User: The target is an acyl carrier protein from Micromonospora.

Target sequence: MTTTAVLVEVLAGKLEMPSSEISESATFEELAADSLTLLEMSLALEKRLKVRIDEGTLQPEHRITEAAEILESLPRLA

Starting antibody Fv: VH: EVQLVESGGGLVQPGRSLRLSCAASGFTFSLYWMHWVRQVPGKGLEWVSGISLSSSTIGYVKSVKGRFTISRDNAKNSLYLQMNSLRAEDTALYYCVKMKFYEGLGGNLNSWGQGTLVTVSS VL: DIQMTQSPSTLSASVGDRVTITCRASQSIESRLAWYQQKPGKAPKFLIYKASRLHRGTPSRFSGSGDGTEFSLTISSLQPDDFATYYCLEWYTAVYTFGQGTKVEIK

A model of the two together, with the target as the first chain:
Amino acid sequence: MTTTAVLVEVLAGKLEMPSSEISESATFEELAADSLTLLEMSLALEKRLKVRIDEGTLQPEHRITEAAEILESLPRLA
Amino acid sequence: EVQLVESGGGLVQPGRSLRLSCAASGFTFSLYWMHWVRQVPGKGLEWVSGISLSSSTIGYVKSVKGRFTISRDNAKNSLYLQMNSLRAEDTALYYCVKMKFYEGLGGNLNSWGQGTLVTVSS
Amino acid sequence: DIQMTQSPSTLSASVGDRVTITCRASQSIESRLAWYQQKPGKAPKFLIYKASRLHRGTPSRFSGSGDGTEFSLTISSLQPDDFATYYCLEWYTAVYTFGQGTKVEIK
């Protein structure tokens, strides 16, 4: 799966909505994802993507596509 | 408008310590990975250390691991490098560097300070 | 630490030449490789990310290729502005490594 697809899947689960209803061009705040949702999503993504994600890495104003690019740029765990 | 200003370099004897500082302005410091990179004049670049937003991920090049400590103070917009047990081979110009993750630009060391010179000599 | 072997160390060329610089990693780094250009007395300039993608402002005569362990930077027609030292940078883990550099000089 692509990083975008993993991100959409995790976010869809946290928001309890179908993946097909999540636009990749939407921001997290446009999708009503609050700070708790971003934190929980970041923790799930660390496991799925095998990366360390500092709190604050994903921000409400990030679009799904921007967030995927940020996650792809994080260092692999050694 | 991004500004990174290094300080704390100087001439020291082998085995001594120095602490480098970098004052950052013109961007939201706490949202960026920060790095130290060094270069001996006329020679190549060497990445030294990097630190994540909240200091949860830190890396060191093998030659400095155990001797150097990178840290940051997000409230003061400052990056630090504590350099202990200095050796002649640590002589270099040390740059404070901001990394940009925008648009999948991983490894994008896009803003560099002017550097502070560290000379380790008897 | 991952070792990066960059070659050649020095390359003499004329304006208009096609030049190719290579980097080899000691293990797979996927496509986590960047290319930098540095002129004397200046900060390095970011050219290429993810091995092959041009950074905004990088002239189209520059191209990057490779993944895994072998990577190259090609300048299709060398211009006077391109005489500089070039570095690859791997960013696979939290420990980064520059290649040793390739100085491109006028023949």

Structures and binding effects here, however plausible, are computed rather than measured.

Numbering each chain sequentially, what happens with L to Q at position 53 of the heavy chain (HC) and T to I at position 93 of the light chain (LC)?

Reply: The modelled interface deteriorates. HC Q53 keeps the backbone hydrogen bond and packing with target D54, but trades leucine's contact with target G56 for a hydrogen bond to T57. LC I93 rests against target R76 instead of A78. These exchanges do not clearly explain the decline, and the starting design remains the parent sequence.

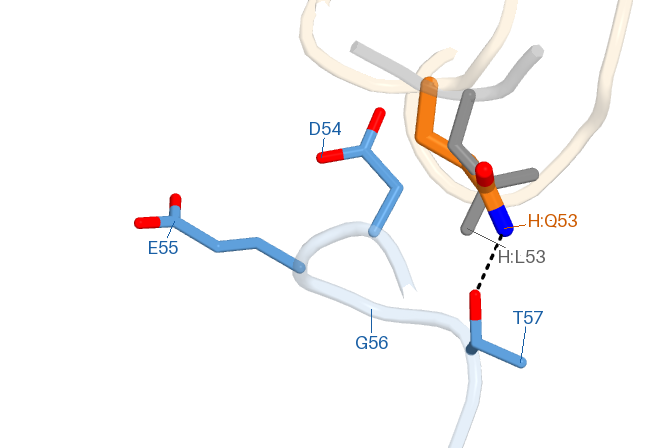
HC L to Q at position 53 beside target D54, E55, G56 and T57, with the old side chain gray, the new one orange and target residues blue. In every panel, a dashed line is a polar contact in that particular model; some don't hold up in repeat predictions, and the text doesn't count them.

User: What about S to N at HC position 52 with Y to R at LC position 92?

Reply: This pair is predicted to be strongly deleterious. In the parent sequence, HC S52 hydrogen-bonds to target D54, while LC Y92 lies against target R76 and bonds to it backbone to backbone. The variant cannot be placed reliably on the target, so repulsion between the two arginines is only a possible cause.

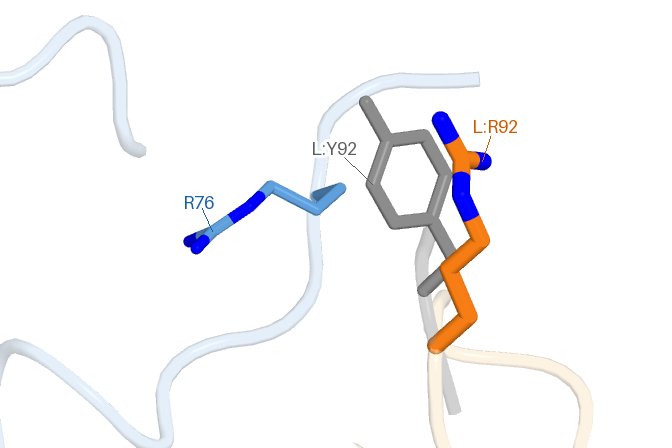
LC Y to R at position 92, with target R76.

User: How do S to K at HC position 54 and F to Y at HC position 101 fare?

Reply: The variant is predicted to bind more weakly. HC K54 keeps the backbone bond to target D54 but loses the one from serine's hydroxyl, and forms no salt bridge in exchange. HC Y101 gives up phenylalanine's packing on target S73 and L74 and only grazes T57 and H62. Either loss could matter.

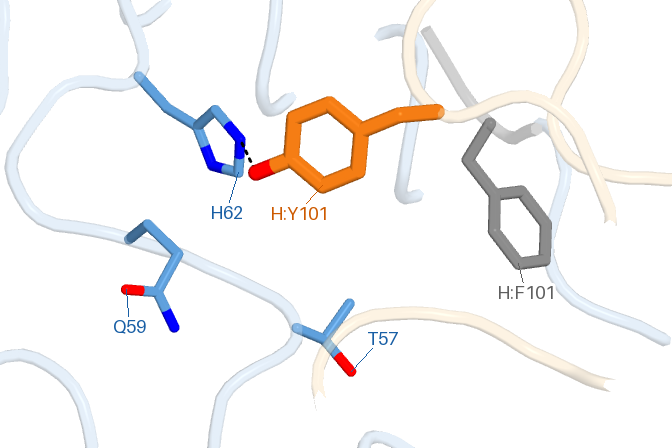
HC F to Y at position 101 with target T57, Q59 and H62, the old binder overlaid on the new pose.

User: And L to I at HC position 31, together with F to N at HC position 101?

Reply: The pair is predicted to be neutral, and the parent sequence stays. HC residue 31 is peripheral either way, brushing target Q59. HC N101 makes only faint contact with target I70, S73 and L74, which suggests that the phenylalanine's packing is dispensable, at least in this pairing.

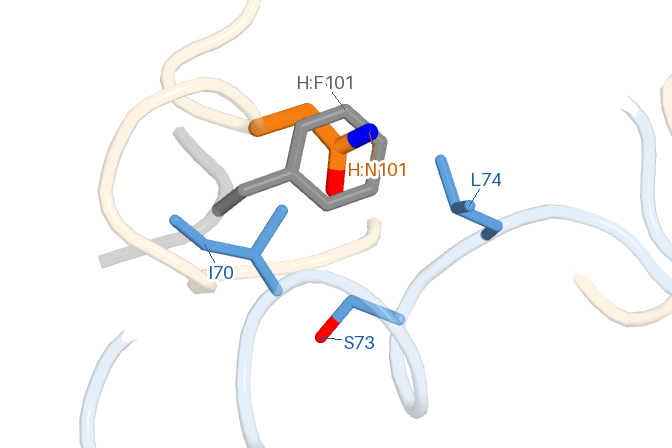
HC F to N at position 101, near target I70, S73 and L74.

User: What does T to Q at HC position 57 do?

Reply: It is predicted to boost binding. Threonine hardly reaches target R52 and D54, whereas the longer glutamine packs against R52 and hydrogen-bonds to both its backbone and D54. HC F101 also gains contact with target I70. An amide with enough reach seems to suit this polar loop, and HC Q57 joins the parent sequence.

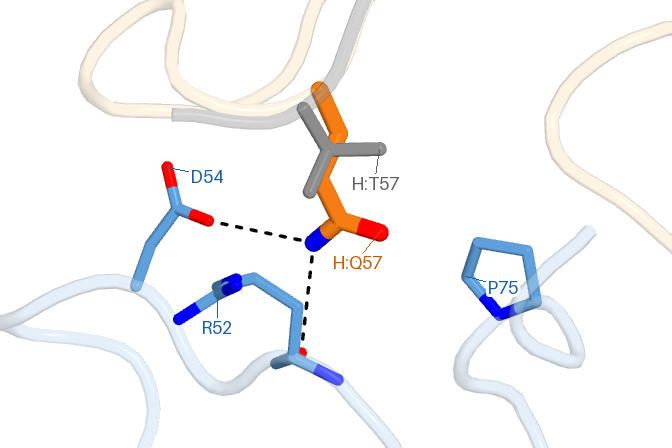
HC T to Q at position 57, with target R52, D54 and P75.

User: The next round is R to L at LC position 32. What follows?

Reply: The modelled interaction gets weaker. Leucine removes a positive charge close to target R76, but also arginine's packing there and its hydrogen bonds to the backbone of target E72 and L74. LC W91 swaps packing on target S73 for a bond to its backbone, and LC A94 loses contact with target P75. In this parent sequence, the losses apparently outweigh any relief of repulsion.

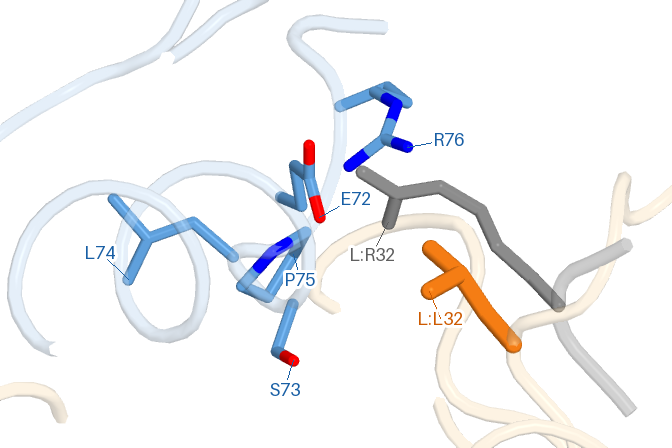
LC R to L at position 32, beside target E72 through R76.

User: How about K to R at LC position 50?

Reply: That substitution is predicted to diminish binding. Lysine forms a salt bridge with target E72, while arginine instead hydrogen-bonds to target S73 and the backbone of E69. HC F101 also loses its packing on target I70. The charge is unchanged, so its placement probably matters.

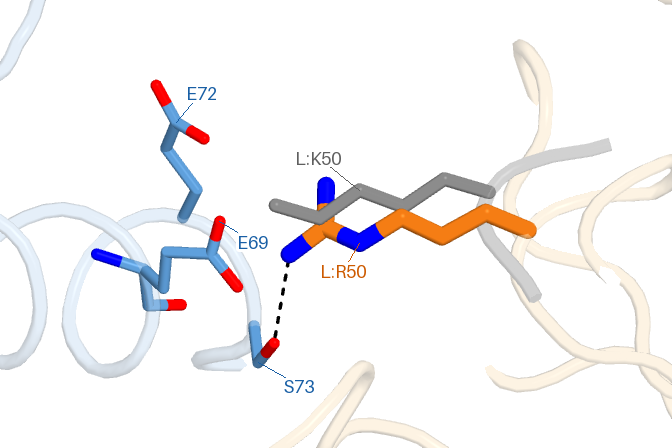
LC K to R at position 50, with target E69, E72 and S73.

User: What comes of S to T at HC position 54 plus A to V at LC position 94?

Reply: The modelled interface improves, and both enter the parent sequence. HC T54 retains a hydroxyl and all of serine's interactions with target D54. LC V94 touches target P75 more lightly than alanine does. The contacts do not explain the gain, and neither substitution can be credited separately.

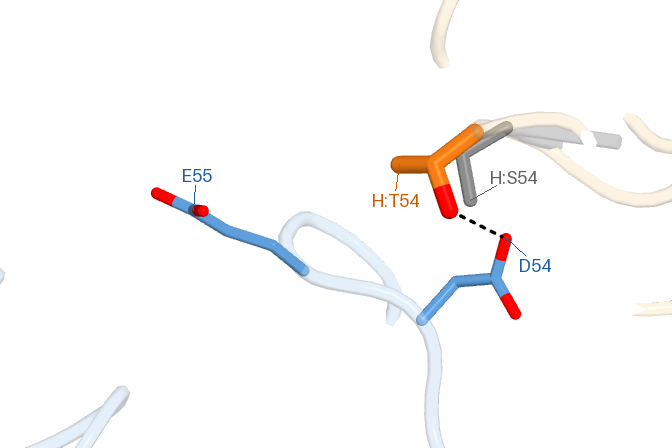
HC S to T at position 54, next to target D54 and E55.

User: What about Q to I at HC position 57 and G to P at HC position 104?

Reply: This variant is predicted to bind far more weakly. HC I57 still packs on target R52, but its hydrocarbon side chain cannot make glutamine's hydrogen bonds. HC P104 contacts target E66, and glycine's backbone bond to target S73 disappears. Proline lacks a backbone NH and restricts loop shape, so both substitutions may contribute.

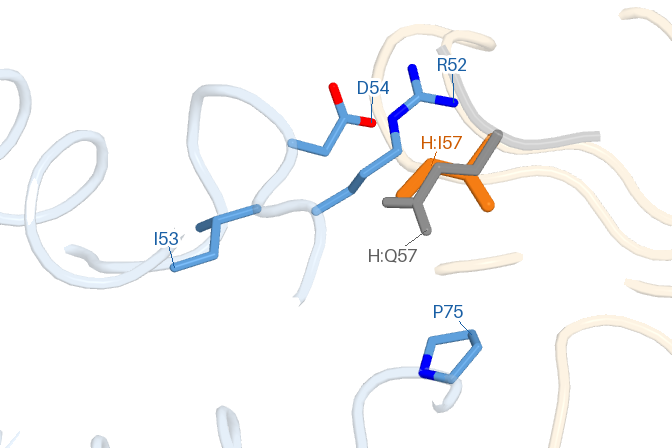
HC Q to I at position 57, with target R52, I53, D54 and P75.

User: What is the effect of Y to W at HC position 102?

Reply: It is predicted to be neutral, so tyrosine stays. Tyrosine has no consistent target contact in this parent sequence, while tryptophan lies against target Q59, E61 and H62 and makes a backbone hydrogen bond with H62. Added contact here brings no evident benefit.

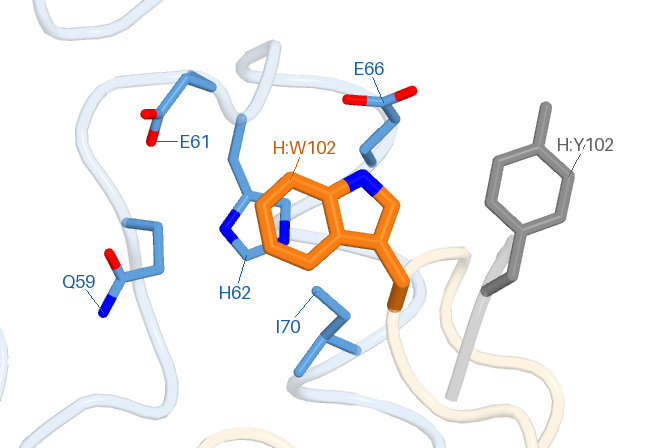
HC Y to W at position 102, with target Q59, E61, H62, E66 and I70.

User: And Q to W at HC position 57?

Reply: The modelled interaction is about as strong as before, and glutamine is retained. Tryptophan loses the bond to target D54 but keeps one to the R52 backbone and spreads across target V51, R52, P75 and L77. HC S55 and S56 gain backbone bonds with target D54. These additions plausibly offset the loss.

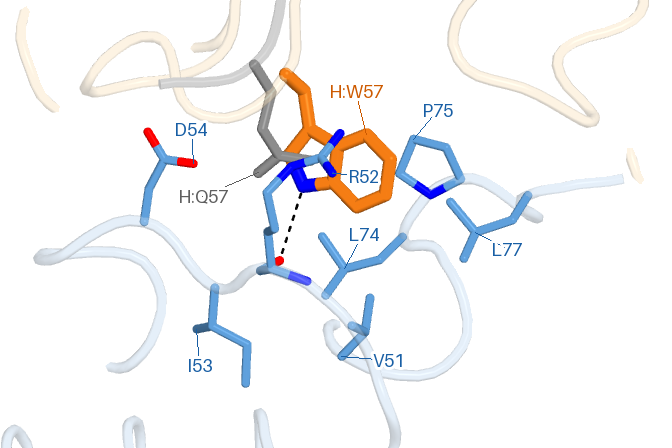
HC Q to W at position 57, among target V51, R52, I53, D54, L74, P75 and L77.

User: How do S to V at HC position 52 and G to K at HC position 104 fare?

Reply: The modelled interface deteriorates sharply. Valine lacks the hydroxyl that bonds to target D54, and lysine adds bulk where glycine's backbone meets target S73. No dependable bound arrangement emerges, so the new contacts are unknown and either substitution could be responsible.

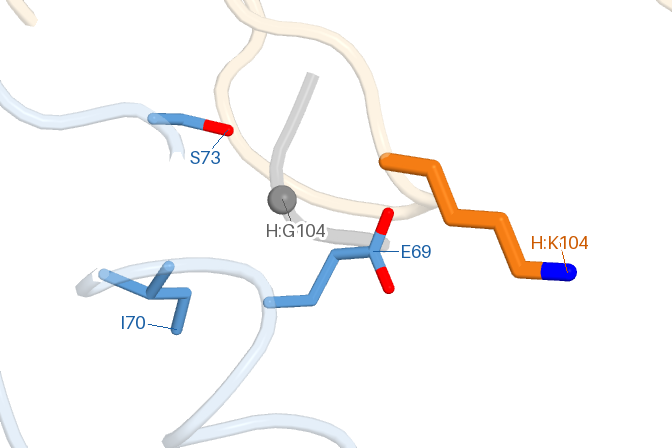
HC G to K at position 104, with target E69, I70 and S73.

User: What happens with Q to L at HC position 57?

Reply: Leucine is predicted to be deleterious. It preserves packing on target R52 but loses both of glutamine's hydrogen bonds. Glutamine and tryptophan each bond to the R52 backbone, whereas threonine, isoleucine and leucine do not, suggesting that this position favors a donor long enough to reach it.

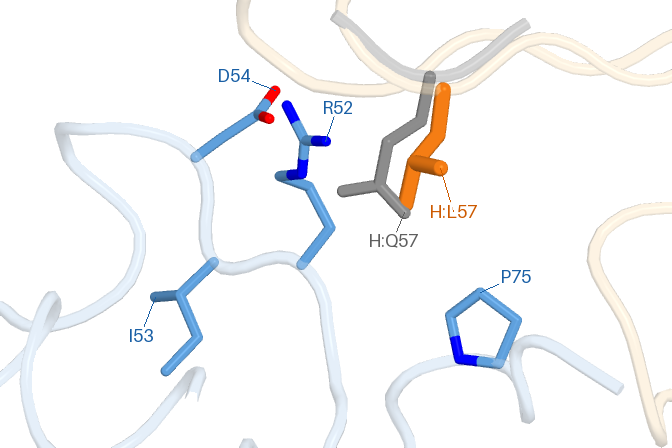
HC Q to L at position 57, with target R52, I53, D54 and P75.

User: What about N to D at HC position 108 combined with R to L at LC position 32?

Reply: The pair is predicted to bind more tightly, and both join the parent sequence. HC residue 108 has no stable target contact before or after. LC L32 again gives up arginine's hydrogen bonds and its charge near target R76. Elsewhere, HC F101 gains a backbone bond to target S73 and HC Y102 settles against target E69 and I70, while HC S56 loses a backbone bond to target R52 and LC W91 stops packing on S73.

HC D108 may act indirectly through the shape of its loop. However, the parent sequence has also acquired HC T54 and LC V94 since the leucine was tried alone, so the cause is not isolated.

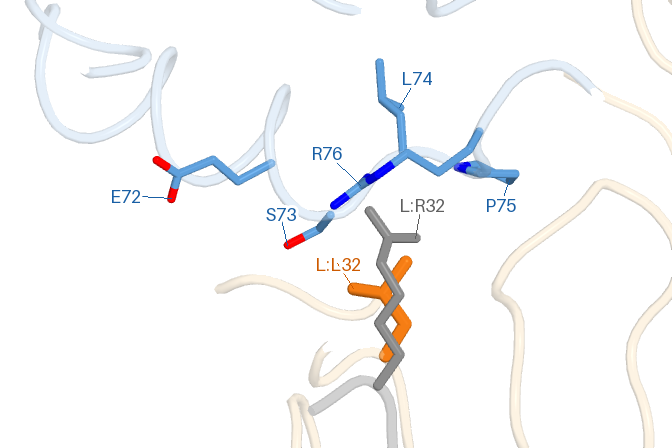
LC R to L at position 32, with target E72, S73, L74, P75 and R76.

User: What do W to N at HC position 33 and V to I at LC position 94 do?

Reply: They are predicted to diminish binding greatly. HC W33 packs against target P75, while the smaller asparagine makes no lasting contact. LC I94 only skims P75, as valine does. LC W91 gains packing on that proline, but HC Q57 loses its bond to target D54. Losing the HC tryptophan is the likelier cause, though it is not tested alone.

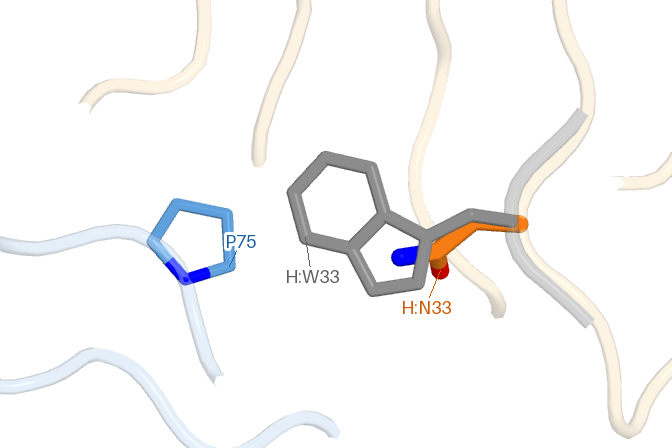
HC W to N at position 33, with target P75.

User: Which design is best overall, and what does this target want?

Reply: The best carries HC T54, Q57 and D108 with LC L32 and V94. It is predicted to bind much more tightly than the starting design, with a confidently modelled interface.

Final sequence: VH: EVQLVESGGGLVQPGRSLRLSCAASGFTFSLYWMHWVRQVPGKGLEWVSGISLTSSQIGYVKSVKGRFTISRDNAKNSLYLQMNSLRAEDTALYYCVKMKFYEGLGGDLNSWGQGTLVTVSS VL: DIQMTQSPSTLSASVGDRVTITCRASQSIESLLAWYQQKPGKAPKFLIYKASRLHRGTPSRFSGSGDGTEFSLTISSLQPDDFATYYCLEWYTVVYTFGQGTKVEIK

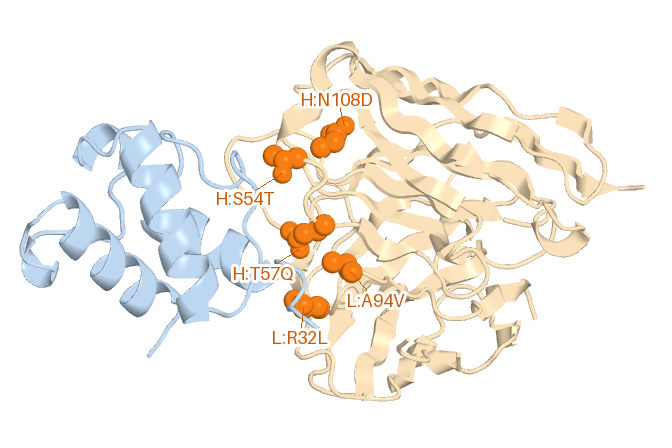
The whole final complex, with the target pale blue, the binder pale orange and side chains that differ from the start as orange spheres.

The predictions favor hydrogen bonds around target D54, from small hydroxyl side chains at HC 52, 54 and 56 and the backbone of HC L53 and T54. HC 57 suits a long donor that reaches the target R52 backbone, with glutamine and tryptophan comparable.

Aromatic residues cover the target's C-terminal end, with HC W33 on P75, LC Y92 on R76 and HC Y102 on E69, I70 and S73. HC F101 and LC W91 hydrogen-bond with target S73. Complementary charges pair LC K50 with target E72, LC R53 with target E69 and LC E30 with target R76.

The predictions disfavor aliphatic residues at HC 57, arginine at LC 50, and leucine at LC 32 without its accompanying substitutions. Replacing HC S52, W33 or G104, or LC Y92, also looks risky, although that evidence comes only from paired substitutions.